User: The target is Enterocin A Immunity from unclassified Lachnospiraceae, possibly just one domain of it, and the binder is an antibody Fv.

Target: MNKFKKDTLLPILYDLALDETTQEDERKIIIDAKNRLETGEDFLTTVSKLKGGLMIVSADHILTENVLKLYSELLRQYPKRDIFGLPGGFIV

Starting design: VH: EVKLVESGGGLVQPGGSLTLSCATSGFTFSYSQMYWVRQTPEKRLEWVAYIGGFISITYYSDAVKGRFTISRDNAKNTLFLQMSRLKSEDTAVYYCARDDEGELDYWGQGTSVTVSS VL: DVVMTQTPLSLPVSLGDQASISCRSSQSLQFSDLPTLLHWYLQKPGQSPKLLIYKVSNRASGVPDRFSGSGSGTDFTLKISRVEAEDLGVYFCSQIYGDLRLTFGGGTKLEIK

What is the site like?

Reply: It is mostly helical. Hydrophobic surface around F4, I12, Y14 and L18 lies alongside the acidic D15 and D19. Target residues take no prefix, while H: and L: mark the binder's heavy and light chains, each numbered sequentially. All structures and changes in binding here are computed, not measured. Each step starts from the best design so far, called the template.

User: Is the H:Y59L, L:L37W variant going to bind worse?

Reply: Yes, it is predicted to be far worse. In the template, H:Y59 grazes D19 and E20, and L:L37 rests against L18. Tryptophan may be too bulky there, but the variant cannot be placed reliably on the target, so that is a guess.

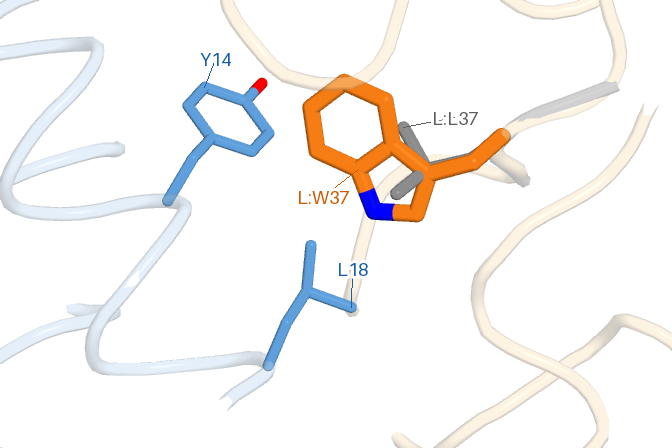
L:L37W is overlaid on the template's pose near Y14 and L18, with the old side chain gray, the new one orange and target residues blue. Throughout, dashed lines are the polar contacts of just the one model drawn; a bond that most other predictions lack is treated as absent in the text.

User: Do H:E101S and L:L100R strengthen the binder's hold?

Reply: Yes, predicted binding strengthens greatly, and both replacements enter the template. In CDR-H3, H:E101 lies against L10, P11 and Y14, close to the like-charged E38; serine keeps only Y14. In CDR-L3, L:L100 contacts D15 and L18, whereas arginine forms salt bridges with D15 and D19 and a hydrogen bond to D15's backbone. Better charge matching at both positions plausibly outweighs the hydrogen bonds lost by H:Q33 and L:D99.

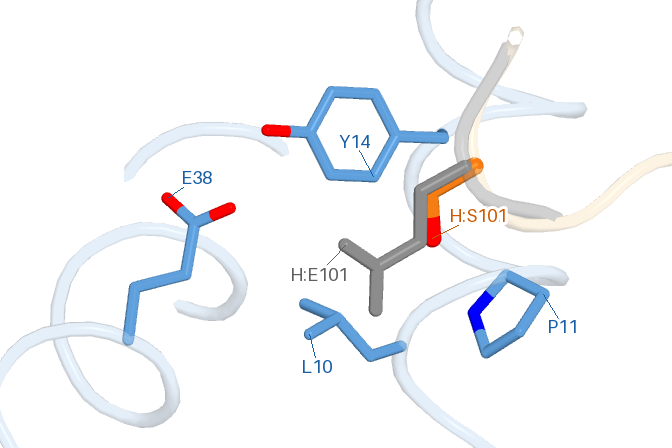
H:E101S is shown with L10, P11, Y14 and E38.

User: Would I regret ordering L:K55F with L:R100H, binding-wise?

Reply: Probably; computed binding gets much worse. Phenylalanine at L:55 meets Y14, as lysine does. Histidine at L:100 still hydrogen-bonds to D15 but lacks arginine's salt bridges to D15 and D19. Being mostly neutral, it likely suits this acidic patch less well.

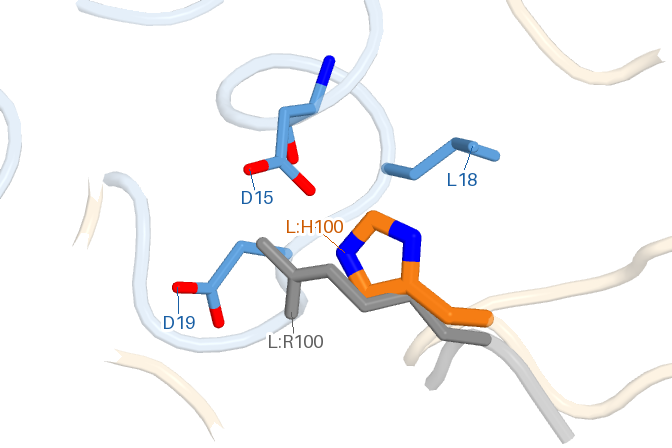
L:R100H is shown with D15, L18 and D19.

User: Is binding lower or higher after H:Y31E and L:F31L?

Reply: Much lower, by prediction. H:Y31 in CDR-H1 covers M1, F4, T8 and I12 and hydrogen-bonds to N2's backbone; glutamate reaches only N2 and T8. L:F31 sits against L18, which leucine merely brushes. The pose also shifts, and either lost aromatic ring could be responsible.

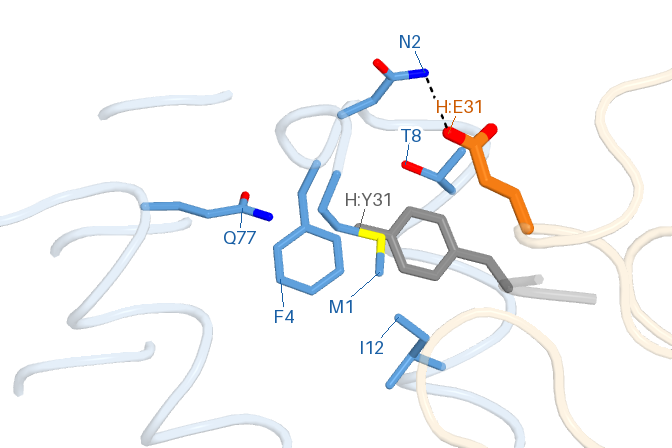
H:Y31E is shown with M1, N2, F4, T8 and I12.

User: Is the H:S56T, L:G98Q variant a weaker or stronger partner?

Reply: Apparently neither, in the predictions, so the template stays. Threonine turns H:S56's faint contact with K69 into a hydrogen bond. L:G98 skims L18, D19 and E20, and glutamine skims just L18. The new bond may do little more than replace one with water.

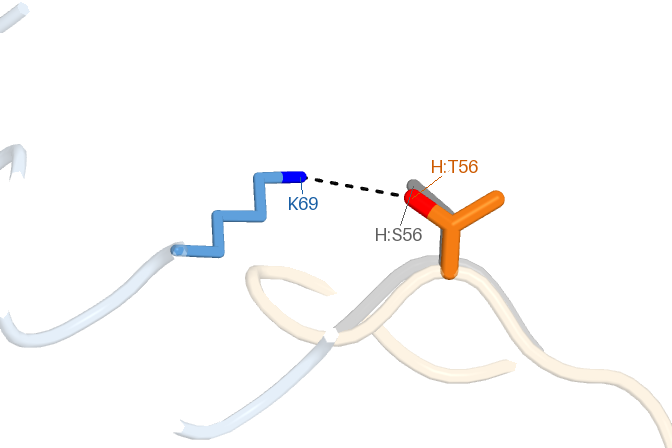
H:S56T is shown with K69.

User: What is the net effect of H:Q33R and L:P35A?

Reply: A large loss in modelled binding. H:Q33 lies against D15 and hydrogen-bonds to P11's backbone; arginine touches both without that bond. Alanine at L:35 gives up proline's contact with Y14. A poorer fit for the long arginine and less cover for Y14 may both contribute.

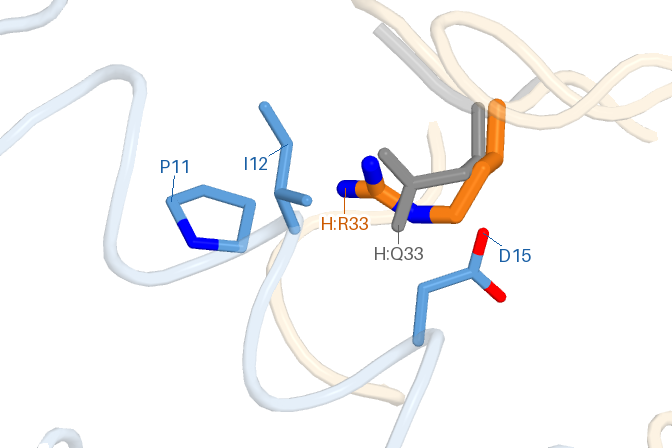
H:Q33R is shown with P11, I12 and D15.

User: Is the H:F54Y, L:S32N variant going to bind worse?

Reply: Yes, it is expected to bind far worse. H:F54 in CDR-H2 nestles among M1, F4, I12, K69, L70 and E73. In a shifted pose, tyrosine leaves the last three and hydrogen-bonds to Q77 and N2's backbone, suggesting that its hydroxyl fits the original pocket poorly. L:S32 only grazes E24, R27 and I31, while asparagine settles against I31.

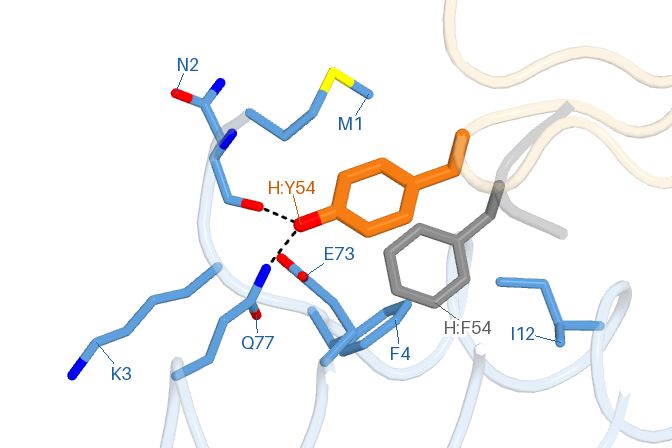
H:F54Y is shown with M1, N2, F4, I12, E73 and Q77, with the old binder overlaid on the new pose.

User: Do H:T28V and H:F54G strengthen the hold?

Reply: No, predicted binding gets much weaker. H:T28 has only a glancing contact with T8 to lose. Glycine at H:54 empties the phenylalanine's pocket and scarcely reaches M1; the pose moves, and H:Y31 comes away from M1 and F4. The missing ring is the likelier cause.

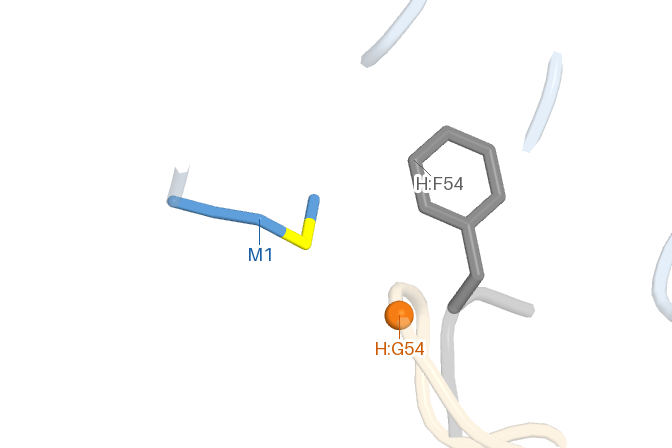
H:F54G is shown with M1, with the old binder overlaid on the new pose.

User: Would I regret ordering H:Y31R with H:I55D?

Reply: Probably; modelled binding gets far worse. In the template, H:Y31 covers the patch around F4, and H:I55 contacts L16 and N66. The variant has no dependable pose to interpret, though placing charges against largely nonpolar surface is generally costly.

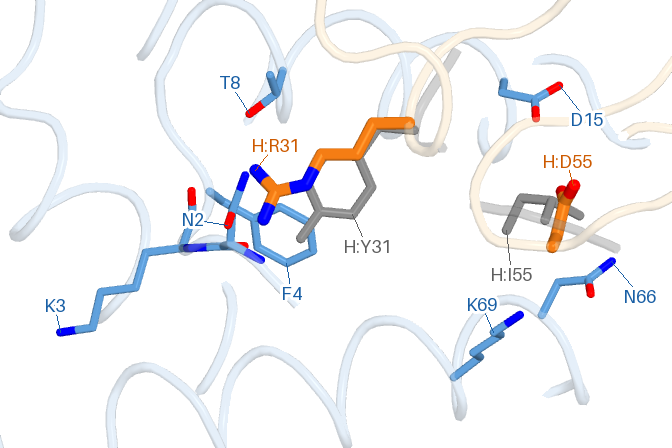
H:Y31R and H:I55D are overlaid on the template's pose near N2, F4, T8, D15, N66 and K69.

User: Is binding lower or higher after H:Q33K and L:S32R?

Reply: Lower, as computed. Lysine at H:33 preserves glutamine's bond to P11's backbone and its contact with D15. Arginine at L:32 goes beyond serine's light touch to form a salt bridge with E24, but also approaches the positive R27. Elsewhere, L:R100 loses packing against D19. These contacts do not clearly explain the loss.

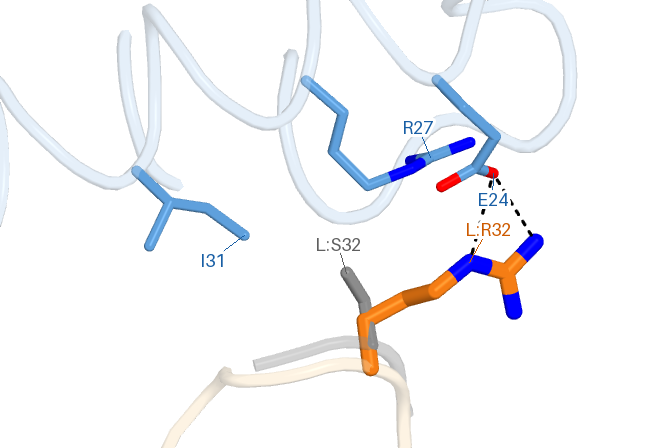
L:S32R is shown with E24, R27 and I31.

User: Is the H:Y31D, L:L34V variant a weaker or stronger partner?

Reply: Much weaker, it appears from the prediction. L:L34 in CDR-L1 fits among Y14, A17, L18, I31 and K34, a space the shorter valine may underfill. Aspartate also removes the ring that H:Y31 lays over the F4 patch. Without a trustworthy pose, the new contacts are unknown.

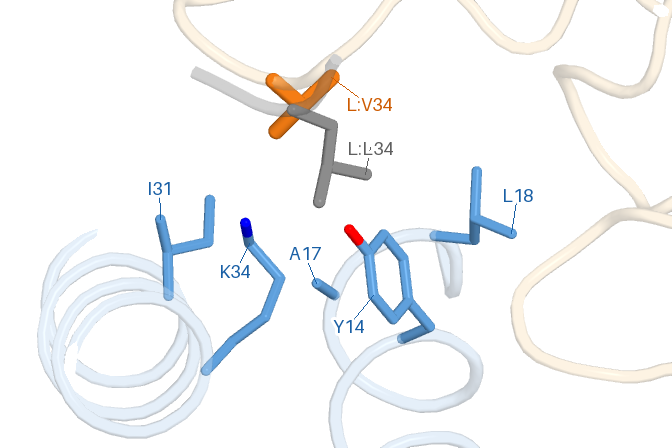
L:L34V is overlaid on the template's pose near Y14, A17, L18, I31 and K34.

User: What is the net effect of H:Y31N and L:D99Y?

Reply: A large predicted loss in binding. Of H:Y31's broad footprint, asparagine retains only T8. L:D99 hardly reaches E20, whereas tyrosine hydrogen-bonds to it and makes a backbone bond with L18. Since asparagine is neutral, the trouble at H:31 probably involves lost packing and not just added charge.

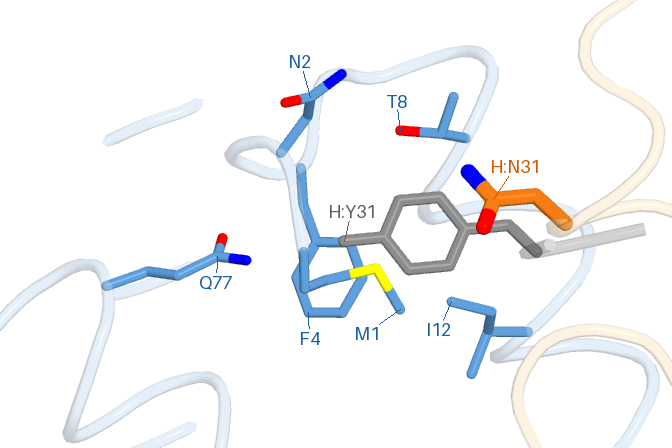
H:Y31N is shown with M1, N2, F4, T8 and I12.

User: Is the H:Y31D, H:S101Q variant going to bind worse?

Reply: Yes, far worse in the model. Aspartate at H:31 abandons the F4 patch and just brushes T8. Glutamine at H:101 adds L10 to serine's contact with Y14, while H:Q33 loses its hold on P11 and D15. Losing the tyrosine is again suspect, though the glutamine may share the blame.

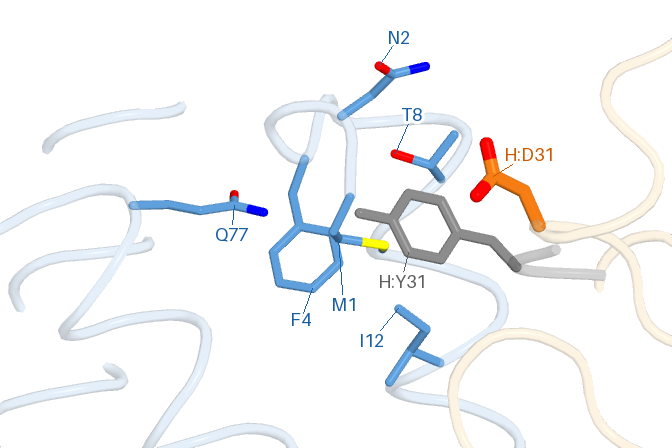
H:Y31D is shown with M1, N2, F4, T8 and I12.

User: Do H:I57K and L:S32K strengthen the hold?

Reply: Yes, they strengthen predicted binding, and both join the template. H:I57 has no stable contact, but lysine there forms salt bridges with D15 and D19. Lysine at L:32 turns a faint contact with E24 into a salt bridge, despite the nearby R27. L:R100 gains contact with L18 and loses its bond to D15's backbone. Added charge pairing probably helps, though neither replacement is tested alone.

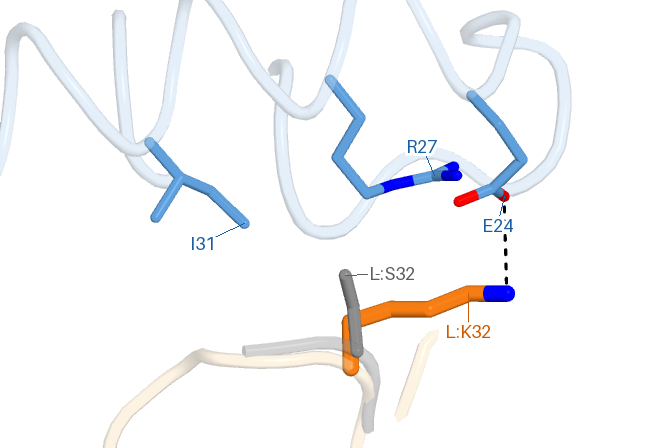
L:S32K is shown with E24, R27 and I31.

User: Would I regret ordering H:Q33H with L:Y97S?

Reply: Probably; binding is expected to get worse. H:Q33 now contacts only D15, and histidine adds P11. Neither residue at L:97 steadily touches the target. The contacts leave this decline unexplained.

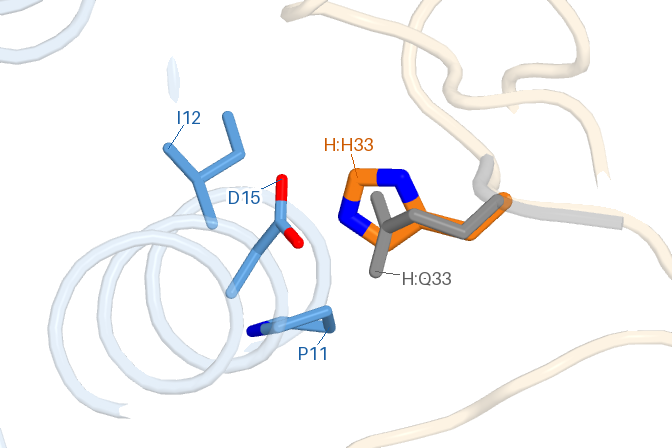
H:Q33H is shown with P11, I12 and D15.

User: Is binding lower or higher after L:F31Y and L:D99N?

Reply: Neither; it is computed to be essentially the same, and the template stays. Tyrosine at L:31 keeps phenylalanine's contact with L18 and adds a hydrogen bond to its backbone. Asparagine at L:99 sheds only marginal contacts with L18 and E20. Both changes seem tolerated, unless their effects cancel.

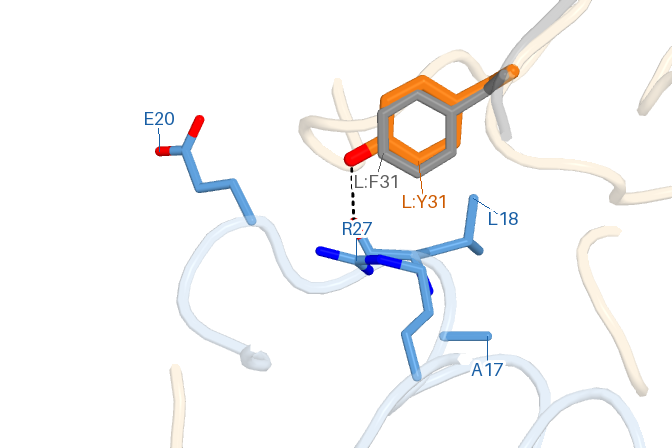
L:F31Y is shown with A17, L18, E20 and R27.

User: Is the H:S101F, L:P35M variant a weaker or stronger partner?

Reply: Much weaker, the prediction suggests. Phenylalanine at H:101 adds L10 and P11 to serine's contact with Y14, and methionine at L:35 meets Y14 as proline does. L:K55 gains bonds to Y14 and E38, while H:Y31 loses one to Q77. The contacts offer no clear cause, though two larger side chains may crowd Y14.

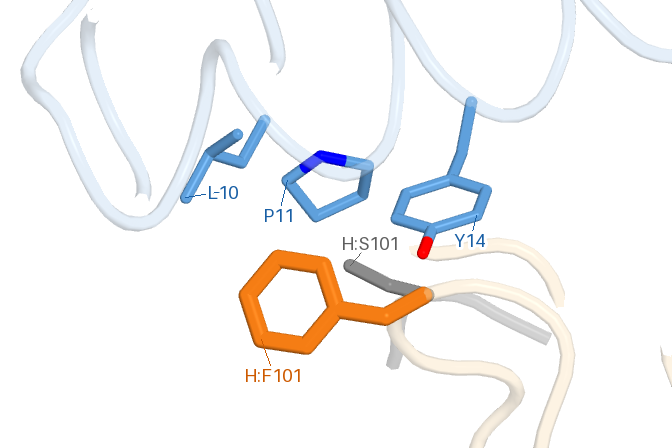
H:S101F is shown with L10, P11 and Y14.

User: What is the net effect of H:Q33H and L:F31Y?

Reply: A net loss in predicted binding. Histidine again adds P11 to glutamine's contact with D15, and tyrosine again keeps L18 while bonding to its backbone. L:F31Y appears in a neutral step and H:Q33H in another losing one, so histidine is the likelier culprit.

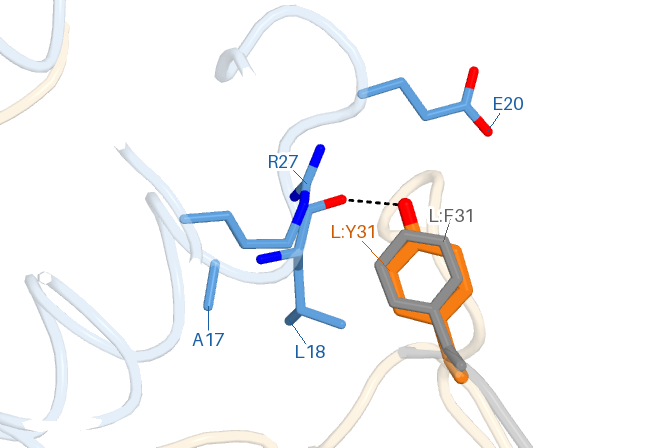
L:F31Y is shown beside A17, L18, E20 and R27.

User: Which design comes out best overall?

Reply: The one carrying H:I57K, H:E101S, L:S32K and L:L100R. It is predicted to bind far better than the start, and its interface is modelled with confidence.

Final design: VH: EVKLVESGGGLVQPGGSLTLSCATSGFTFSYSQMYWVRQTPEKRLEWVAYIGGFISKTYYSDAVKGRFTISRDNAKNTLFLQMSRLKSEDTAVYYCARDDSGELDYWGQGTSVTVSS VL: DVVMTQTPLSLPVSLGDQASISCRSSQSLQFKDLPTLLHWYLQKPGQSPKLLIYKVSNRASGVPDRFSGSGSGTDFTLKISRVEAEDLGVYFCSQIYGDRRLTFGGGTKLEIK

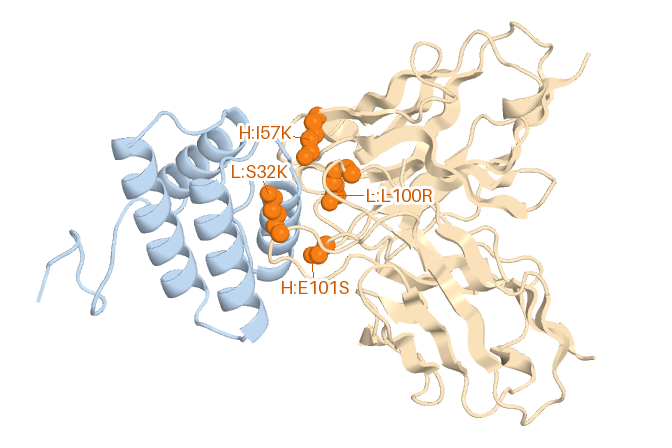
The whole final complex shows the target in pale blue, the binder in pale orange and the side chains that differ from the start as orange spheres.

User: What does this target want from a binder?

Reply: The predictions favor hydrophobic anchors combined with well-placed positive charges, although paired replacements make each position's role an inference. The anchors are tyrosine at H:31 over the F4 patch, phenylalanine at H:54 among F4, I12 and L70, isoleucine at H:55 against L16, and leucines at L:34 and L:37 around L18. An aromatic ring at L:31 and proline at L:35 complete the cover of L18 and Y14.

For charge, they favor arginine at L:100 and lysine at H:57 facing the D15 and D19 patch, plus lysine at L:32 near E24. H:101 does best as a small, neutral serine. Positive charge is not favored everywhere: at H:33, designs with glutamine beat those with arginine, lysine or histidine.

The predictions argue against shrinking or charging the anchors, adding a hydroxyl at H:54, putting an acid near E38, or adding bulk at H:101, L:35 or L:37. Extra contacts alone are no sign of stronger predicted binding.